# Reshaping an antibody interface against SpoVG

The starting design is an antibody Fv modelled against the septation protein SpoVG from Mycoplasmatota, with its CDR-H3 loop lying across the target's strands. All structures and outcomes here are computed rather than measured, so read every effect on binding as a prediction.

Target sequence: MNVTGVKVYKIEGKDKLRATATITFDNAFMVHGLKVIEGEEGLFVVMPAVKKNGMFKDIAHPVTSEMRNEIVTAVLEEFQKL

Starting design: VH: EVQLQQSGAELVKPGASVKISCKASGYTFTDYNINWVKQSRGKSLEWIGYIDPDSGDTNYNQRFKGKATLTVDKSSSTAYIQLNSLTSEDSAVYYCARLLEPYIHIFAYWGQGTSVTVSS VL: DIVMTQTTSSLSASLGDRVTISCRASQDLYRDLNWYQQKPDGTVKLLLYYADRLRSGVPSRFSGSGSGTDYSLTISNLEPEDIATYYCQQYRNDRWTFGGGTKLEIK

Structure prediction before any mutation:
């Protein structure tokens, strides 16, 4: 299962949110709602989540380090081109 | 220079209440949840609950429902925990902690801890 | 609740040693696991998150590994400031639980 497409949409704002992203797996499955956050540890790629009781809970996420690294790298590389 | 500064040690009688403060500095207070953690002597850390300082929304560990009340004062960037009906089992060190990021469920910054001693 | 188990409550080692501290979860964490250091004065610091990600400012002699239910913290080349109690903690769900801690002593 591989990332085969990434779209990143920059967001202007005064908070830490810098972009949203959409990823496509194997040219077959698309996941929306990833975020690029500028934090104290650098840029973070956050998985799609909903806010419940004041806390964000992921609705889609990788379950291996390899898949997480592939997603994060793809999103951040695309973000840097903007 | 994110800092969480907690109020000083408390020595209280059984049945009383205590309110511990956690003053935040070095960041935008309303952007991050504040968590509270208890450590009894010789025991591990227990999560008590969190508060979203922007909305006032709270979520409590069921073991602390009715025991703890979490509040914030946005104007002073201060979070509070109130502990009611104190018993010797409430004697512990209480920590506040801030998340690493709003979307990252990791306790990255910790207050220095506040010792509460309930004397019989 | 997810039960976090650190079976070794106390561990002695010499300066310069390599030490491994184990943590086991009652269910798969999908690597949503943190390591904390608590110094004798009570100060708590985050060392690692997502099982193996080193927090900024933490010395590279600290490392993490594991997946599923079994995780470990490794400290290479022990230094005197590493005298502390080490806690694992899961953040798989919103009912965060901690291991019982492993106290590291230097002989």
């Amino acid at each position: 299962m591989n990332v085969t497409g990434v779209k990143v949409y920059k967001i202007e704002g005064k908070d830490k949110l810098r972009a949203t992203a959409t990823i496509t797996f194997d040219n077959a499955f698309m996941v929306h709602g990833l975020k690029v956050i500028e934090g104290e540890e650098g840029l973070f790629v956050v998985m799609p989540a909903v806010k419940k009781n004041g806390m964000f809970k992921d609705i889609a996420h990788p379950v291996t380090s390899e898949m997480r690294n592939e997603i994060v790298t793809a999103v951040l590389e695309e973000f840097q081109k903007l | 220079e994110v800092q969480l500064q907690q109020s000083g040690a408390e020595l209280v009688k059984p049945g009383a209440s205590v309110k511990i403060s956690c003053k935040a500095s070095g960041y935008t207070f309303t952007d991050y949840n504040i968590n509270w953690v208890k450590q009894s002597r010789g025991k591990s850390l227990e999560w008590i609950g969190y508060i979203d300082p922007d909305s006032g929304d709270t979520n409590y560990n069921q073991r602390f429902k009715g025991k703890a009340t979490l509040t914030v004062d946005k104007s002073s960037s201060t979070a509070y925990i109130q502990l009611n009906s104190l018993t010797s089992e409430d004697s512990a060190v209480y920590y506040c902690a801030r998340l690493l990021e709003p979307y990252i469920h990791i306790f990255a910054y910790w207050g220095q801890g506040t010792s509460v001693t309930v004397s019989s | 609740d997810i039960v976090m188990t650190q079976t070794t409550s106390s561990l002695s080692a010499s300066l310069g040693d390599r030490v491994t501290i184990s943590c086991r979860a009652s269910q798969d964490l999908y690597r949503d696991l943190n390591w904390y250091q608590q110094k004798p004065d009570g100060t708590v610091k985050l060392l690692l998150y997502y099982a193996d990600r080193l927090r900024s400012g933490v010395p590279s002699r600290f490392s993490g590994s594991g997946s599923g239910t079994d995780y470990s913290l490794t400290i290479s080349n022990l230094e005197p400031e590493d005298i502390a109690t080490y806690y694992c903690q899961q953040y798989r769900n919103d009912r965060w639980t901690f291991g019982g801690g492993t106290k590291l002593e230097i002989k």

Numbering is sequential along each chain. At the center, heavy-chain Leu100, Tyr103, Ile104 and His105 cover a hydrophobic patch formed by target Ile37, Phe44, Val46, Met55 and Phe56. Around it, heavy-chain Asp52, Arg98 and Glu101 form salt bridges with target Lys51, Glu40 and Lys16, respectively, while light-chain Arg55 and Asp94 pair with target Glu41 and Lys57.

Each mutant is built on and compared with the best design so far, called the incumbent. Its replacements carry forward only if it becomes the new incumbent.

## The heavy-chain loops beside target Gly54

Heavy-chain p.Tyr50Leu/p.Asp57His leaves the modelled interface about the same, and the starting design stays. Heavy-chain Tyr50 lies against target Asn53, Gly54 and Met55 and hydrogen-bonds to the Asn53 backbone, whereas leucine only grazes them. Heavy-chain residue 57 is peripheral in either form. The contacts do not explain why losing the ring is tolerated.

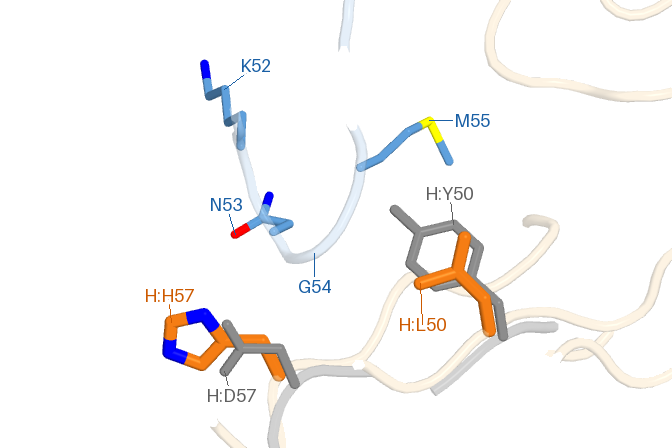
Heavy-chain p.Tyr50Leu/p.Asp57His, with old side chains in gray, new ones in orange and target Lys52 through Met55 in blue. Each close-up shows one of several predicted models, with close polar atoms joined by dashes; some don't hold up in repeat predictions, and the text doesn't count them.

With heavy-chain p.Asn33Tyr/p.Asp52Tyr/p.Leu100Ala, the modelled interface deteriorates sharply. The original residues supply, in order, a hydrogen bond to the target Gly54 backbone, a salt bridge to target Lys51 and packing against target Glu41 and Phe44. The mutant cannot be placed reliably. Two added rings may crowd the target loop while alanine leaves a gap.

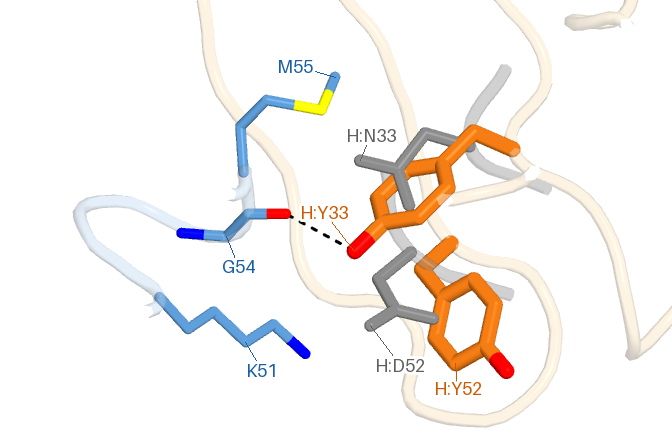
Heavy-chain p.Asn33Tyr/p.Asp52Tyr beside target Lys51, Gly54 and Met55.

## The hydrophobic patch and its charged border

Heavy-chain p.Arg98Ser/p.Tyr109Trp with light-chain p.Tyr50Lys is computed to be strongly unfavorable. Both original heavy-chain residues engage target Glu40, one through a salt bridge and the other through a hydrogen bond and packing. Light-chain Tyr50 brushes target Arg68, which might repel a lysine, but no dependable pose emerges to check this.

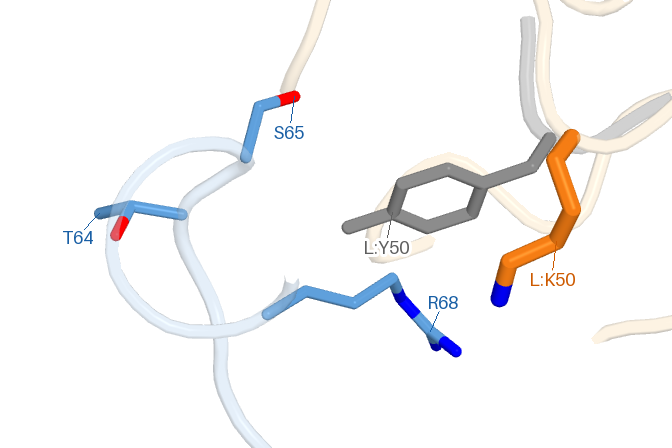
Light-chain p.Tyr50Lys, laid onto the earlier design's pose, near target Thr64, Ser65 and Arg68.

Combining heavy-chain p.Tyr103Glu with light-chain p.Tyr30Trp/p.Ser56Asn improves the modelled interface greatly, and this mutant becomes the incumbent. The glutamate keeps tyrosine's contacts with target Val46 and Phe56 but gives up Lys35 and Ile37. The tryptophan stays against target Val63, adding a hydrogen bond to its backbone and packing against target His61. The asparagine retains a main-chain hydrogen bond to target Glu41 and now also rests against it. Broader light-chain contact may help, as may an acid near the target's lysines, but the contributions cannot be separated.

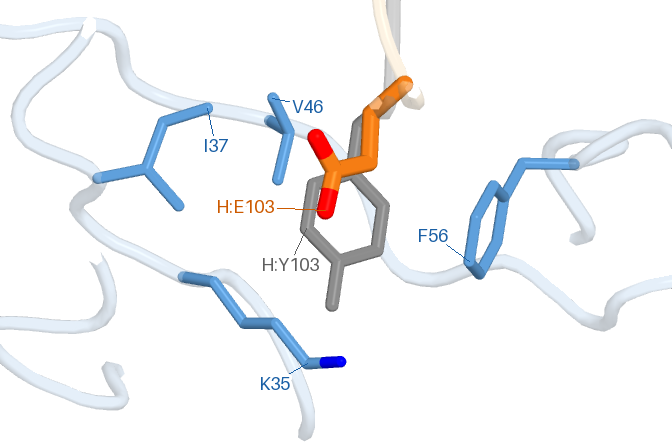
Heavy-chain p.Tyr103Glu among target Lys35, Ile37, Val46 and Phe56.

Heavy-chain p.Tyr32Met with light-chain p.Arg92His is computed to be unfavorable. Methionine lacks the hydroxyl of tyrosine, which hydrogen-bonds to target Lys16, and neither new residue holds a steady contact. Removing arginine's charge from beside target Arg68 apparently does not compensate. Elsewhere, heavy-chain Asp52 loses its salt bridge to target Lys51.

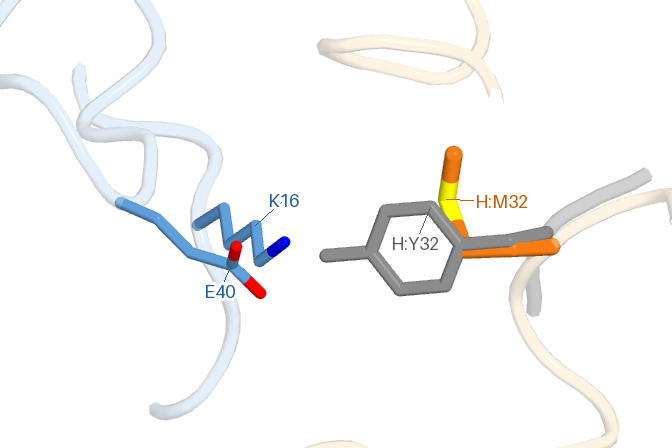
Heavy-chain p.Tyr32Met near target Lys16 and Glu40.

Under heavy-chain p.Glu103Tyr/p.His105Tyr, the modelled interface deteriorates markedly. The restored tyrosine touches target Val46 and Phe56, just as glutamate does. Heavy-chain Tyr105 keeps histidine's contact with target Met55 but trades packing against target Phe56 for a hydrogen bond to its backbone. These modest shifts do not account for so large a loss.

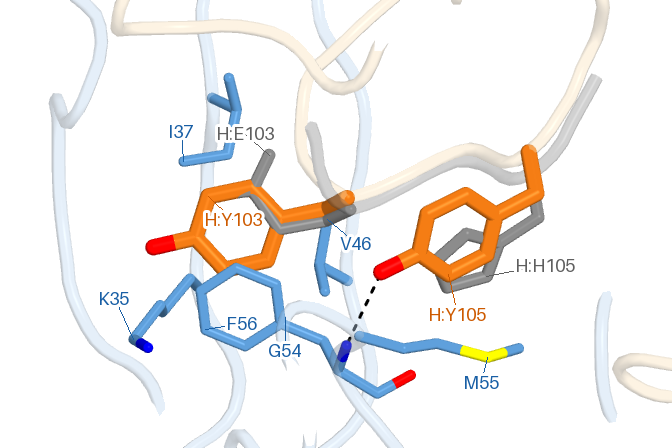
Heavy-chain p.Glu103Tyr/p.His105Tyr with target Ile37, Val46, Met55 and Phe56.

The heavy-chain mutant p.Tyr50Trp/p.Arg98Gly/p.Tyr109Gln is computed to be highly unfavorable. It exchanges two partners of target Glu40 and enlarges a ring that meets target Asn53 and Met55. Its placement is uncertain, so new contacts are unknown. Glycine could also loosen the base of CDR-H3.

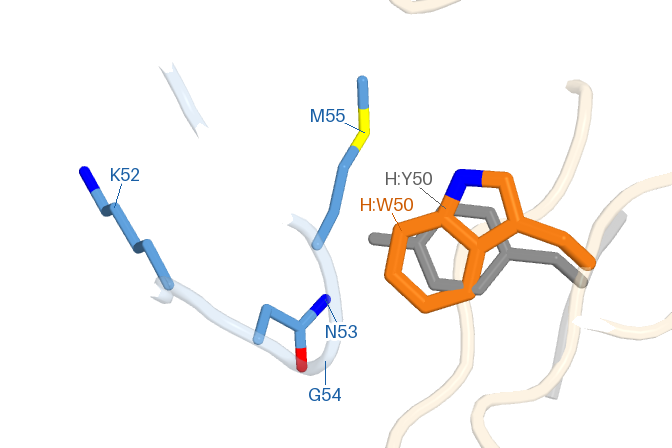
Heavy-chain p.Tyr50Trp, superimposed on the earlier design's pose, beside target Lys52 through Met55.

When heavy-chain p.Tyr32Asp/p.Arg98Val joins light-chain p.Asp32Phe, the modelled interface deteriorates severely. In the incumbent, these residues provide a hydrogen bond to target Lys16 and salt bridges to target Glu40 and Arg68, respectively. Valine and phenylalanine cannot pair with charges, which may help explain why no reliable pose is found.

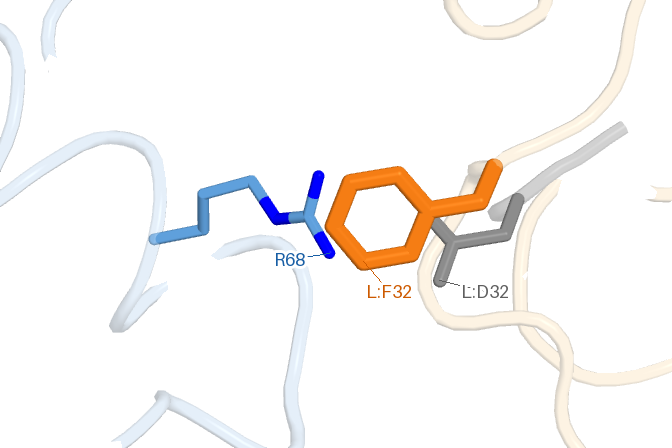
Light-chain p.Asp32Phe, laid onto the earlier design's pose, beside target Arg68.

## The tip of CDR-H3 and the surrounding rim

Heavy-chain p.Pro102Tyr with light-chain p.Arg92Tyr is computed to be very unfavorable. The proline only skims target Lys16 and Phe56, and the arginine sits near the like-charged target Arg68, so little direct attraction is at stake. The mutant has no trustworthy pose. Proline restricts the backbone and may matter chiefly for loop shape.

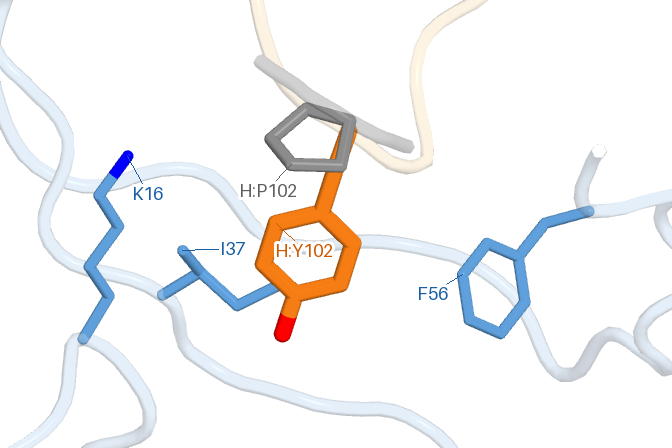
Heavy-chain p.Pro102Tyr near target Lys16, Ile37 and Phe56.

Pairing heavy-chain p.Pro102Ile with light-chain p.Tyr50Phe makes the modelled interface deteriorate steeply. Locally, contact grows: isoleucine packs against target Phe56, and phenylalanine reaches target Val63 as well as Arg68. Farther away, however, heavy-chain Asp52 loses target Lys51 and Gly54. This fits a structural role for the proline, although the missing tyrosine hydroxyl may also count.

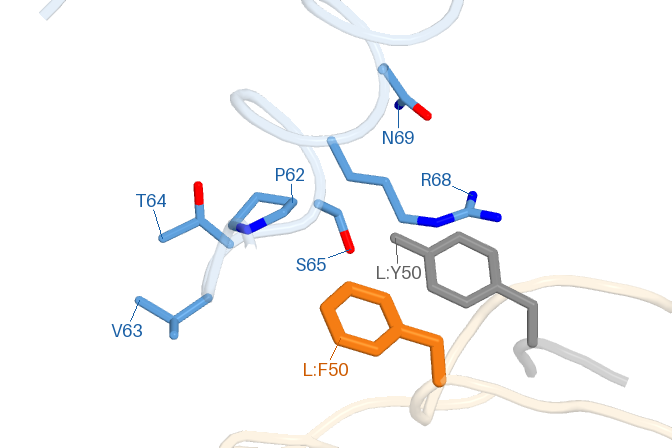
Light-chain p.Tyr50Phe beside target Val63, Ser65 and Arg68.

Heavy-chain p.Asn33Thr/p.Glu101Phe plus light-chain p.Trp96Val is computed to be strongly unfavorable. The original asparagine bonds to the target Gly54 backbone, the glutamate holds target Lys16 and the Glu40 backbone, and the tryptophan covers target Met55. With no credible pose for the mutant, lost charge pairing and reduced hydrophobic cover are only plausible explanations.

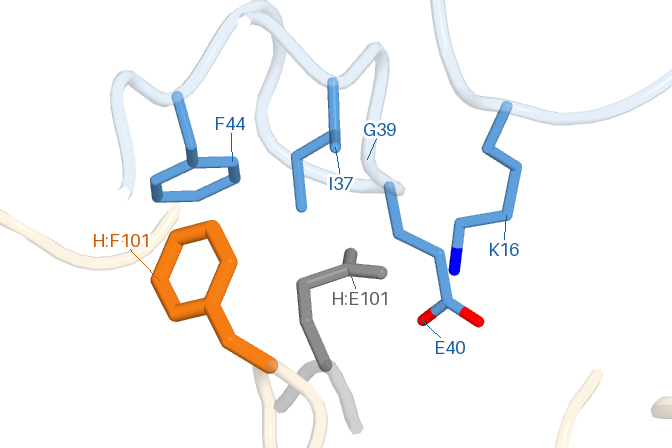
Heavy-chain p.Glu101Phe, overlaid on the earlier design's pose, among target Lys16, Ile37, Glu40 and Phe44.

After heavy-chain p.Asp52Phe/p.Tyr109Arg and light-chain p.Asp94Tyr, the modelled interface is essentially level with the incumbent, which stays. Salt bridges to target Lys51 and Lys57 give way to aromatic packing, something lysine's long hydrocarbon stem allows. Meanwhile, the arginine forms a salt bridge with target Glu40 in place of tyrosine's hydrogen bond and packing. Gains and losses may roughly cancel.

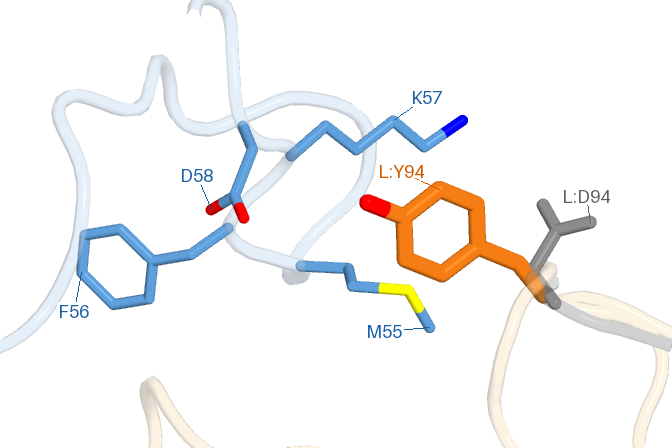
Light-chain p.Asp94Tyr alongside target Met55 through Asp58.

## The light-chain loops and their CDR-H3 neighbors

Light-chain p.Leu33Pro/p.Asp52Ser is computed to be favorable and gives the new incumbent. Neither position steadily touches the target before or after, so the effect is probably indirect, perhaps through loop positioning. Heavy-chain Leu99 and Pro102 gain packing against target Met55 and Phe56, and heavy-chain Glu103 pairs with target Lys16. Some contacts lapse, including the hydrogen bond from heavy-chain Tyr32 to that lysine.

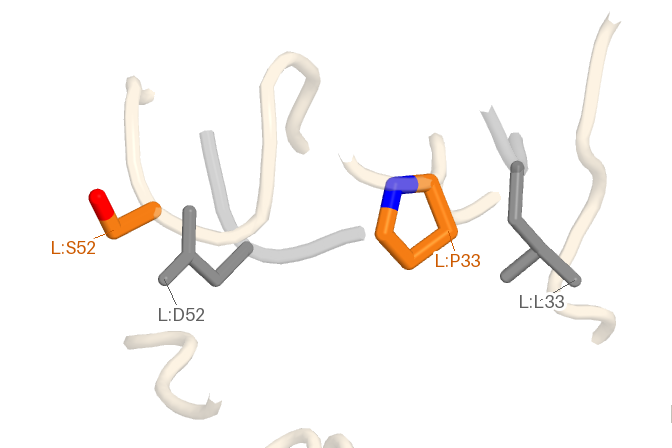
Light-chain p.Leu33Pro/p.Asp52Ser, with no target residue near enough to be drawn.

With heavy-chain p.Glu101Ser/p.Ile104Leu and light-chain p.Trp30Tyr, the modelled interface deteriorates. Serine scarcely reaches target Lys16, giving up glutamate's salt bridge and its bond to the target Glu40 backbone. Leucine still meets target Phe44, and tyrosine preserves packing along target His61 through Thr64 while adding hydrogen bonds to target Asp58 and Arg68. The lost glutamate is thus the likeliest cause, though it is not isolated.

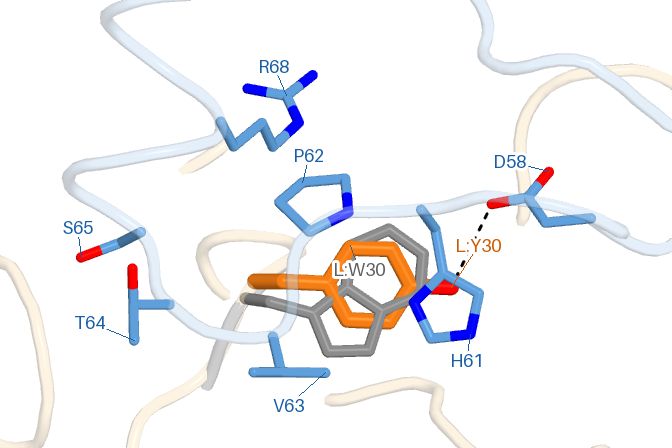
Light-chain p.Trp30Tyr near target Asp58, His61, Val63 and Arg68.

Heavy-chain p.Leu100Pro/p.Glu103Tyr together with light-chain p.Trp30Tyr is computed to be highly unfavorable. Proline abandons leucine's contacts with target Glu41 and Phe44. Heavy-chain Tyr103 rests against target Lys35, Val46 and Phe56 but cannot keep the salt bridge to target Lys16. The light-chain tyrosine retains most of tryptophan's packing, suggesting that the trouble lies in CDR-H3.

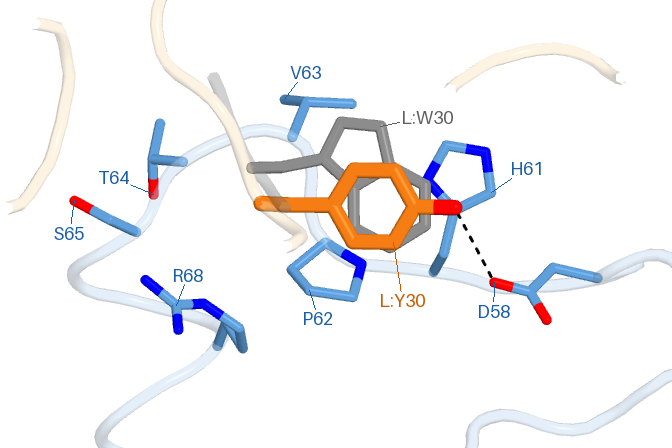
Light-chain p.Trp30Tyr beside target Asp58 and His61 through Ser65.

For heavy-chain p.Tyr109Phe with light-chain p.Tyr50Leu/p.Asn56Ser, the modelled interface deteriorates. Lacking a hydroxyl, the phenylalanine no longer holds target Glu40, and heavy-chain Arg98 loses that partner too. The leucine keeps target Phe44 but not Arg68, while the serine retains hydrogen bonds to target Glu41 without asparagine's packing. Thinner contact around the target's acidic loop may contribute.

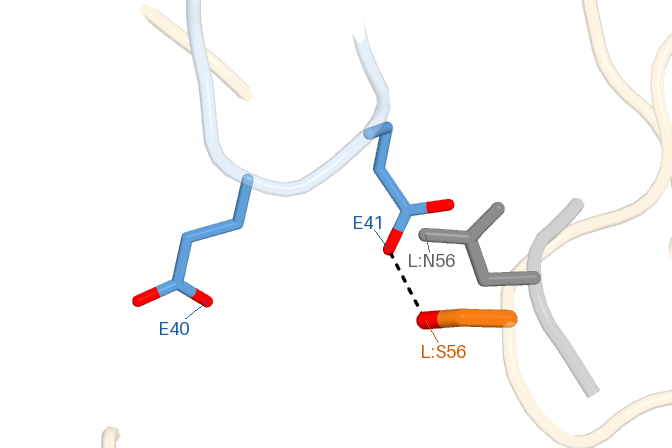
Light-chain p.Asn56Ser next to target Glu40 and Glu41.

Heavy-chain p.Glu101Gly with light-chain p.Trp30Tyr/p.Arg92Ser is computed to be unfavorable. Glycine makes none of glutamate's contacts, and heavy-chain Glu103 also shifts its salt bridge from target Lys16 to Lys35. The tyrosine covers the same target residues as tryptophan, and light-chain residue 92 has no lasting contact in either form. Lost charge pairing at target Lys16 is again a reasonable suspect.

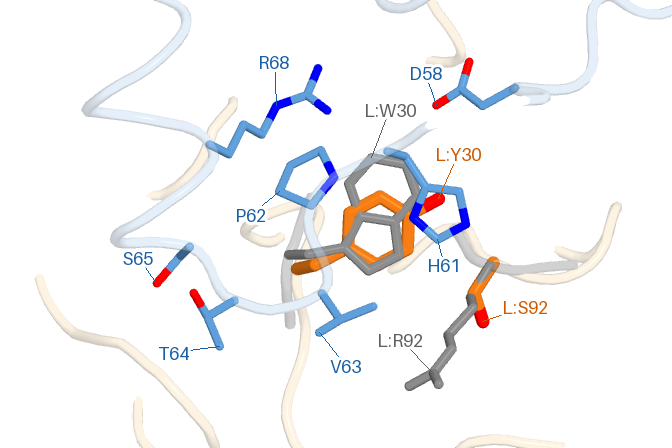
Light-chain p.Trp30Tyr/p.Arg92Ser with target Asp58, His61, Val63 and Arg68.

With light-chain p.Asp28Asn/p.Trp30Tyr/p.Tyr49Met, the modelled interface improves, making this mutant the incumbent. Asparagine drops aspartate's contact with target Thr64, and tyrosine keeps the packing along target His61 through Thr64. The methionine, in the framework, still lies against target Glu41 and Phe44, without the former hydrogen bond to Glu41. Elsewhere, heavy-chain Tyr32 regains target Lys16 and the heavy-chain Thr58 backbone bonds to target Asn53, while heavy-chain Arg98 and Glu101 lose their bonds to target Glu40. Flexible methionine may let the surfaces settle differently, but the contacts give no clear explanation.

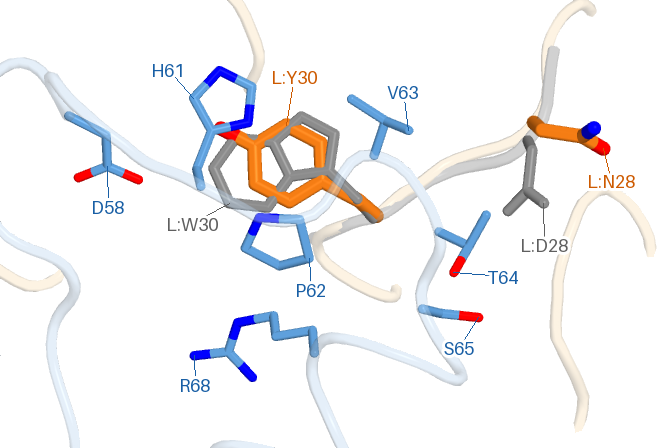
Light-chain p.Asp28Asn/p.Trp30Tyr beside target His61 through Ser65.

## The whole interface

This incumbent is the best design overall, and its modelled interface is greatly improved over the start. It carries heavy-chain p.Tyr103Glu and light-chain p.Asp28Asn/p.Leu33Pro/p.Tyr49Met/p.Asp52Ser/p.Ser56Asn, with light-chain position 30 back at tyrosine.

Final design: VH: EVQLQQSGAELVKPGASVKISCKASGYTFTDYNINWVKQSRGKSLEWIGYIDPDSGDTNYNQRFKGKATLTVDKSSSTAYIQLNSLTSEDSAVYYCARLLEPEIHIFAYWGQGTSVTVSS VL: DIVMTQTTSSLSASLGDRVTISCRASQNLYRDPNWYQQKPDGTVKLLLMYASRLRNGVPSRFSGSGSGTDYSLTISNLEPEDIATYYCQQYRNDRWTFGGGTKLEIK

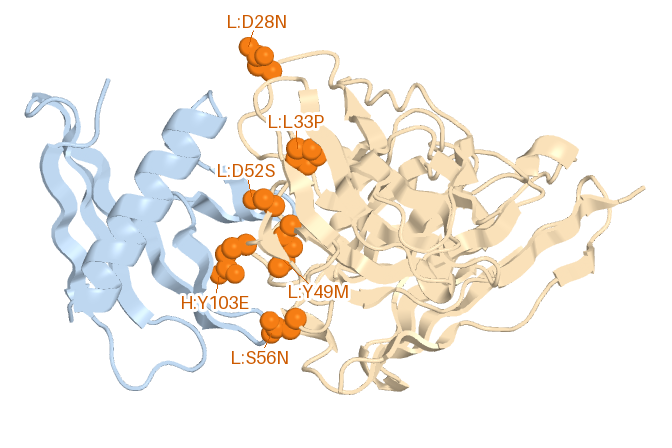
The final complex, with the target in pale blue, the antibody in pale orange and side chains that differ from the start as orange spheres.

The predictions favor close, largely nonpolar cover of the target's hydrophobic patch. Heavy-chain Leu100 and Ile104 and light-chain Met49 and Tyr50 surround target Phe44. Heavy-chain Leu99 and His105 and light-chain Trp96 meet target Met55, while heavy-chain Pro102 and Glu103 meet target Phe56. Designs with glutamate at heavy-chain 103 fare better than those with tyrosine, though that replacement never occurs alone. At light-chain 30, either tyrosine or tryptophan can cover target His61 through Thr64.

Around the patch, the predictions favor complementary polar partners: an acid at heavy-chain 101 and tyrosine at heavy-chain 32 for target Lys16, tyrosine or arginine at heavy-chain 109 for target Glu40, and light-chain Arg55 and Asn56 for target Glu41. Heavy-chain Asn33 offers a compact partner for the target Gly54 backbone. Target Lys51 and Lys57 appear more accommodating, accepting aromatic packing in one combination.

The models argue against stripping the acid from heavy-chain 101 or replacing heavy-chain Leu100, Pro102 or Arg98, although each warning rests on combined replacements. The proline makes little contact and the arginine's salt bridge is absent from the best design, so both may serve mainly to shape CDR-H3. Overall, the predictions favor preserving these residues and adjusting the light chain around them, without adding aromatic bulk to the tip of CDR-H3.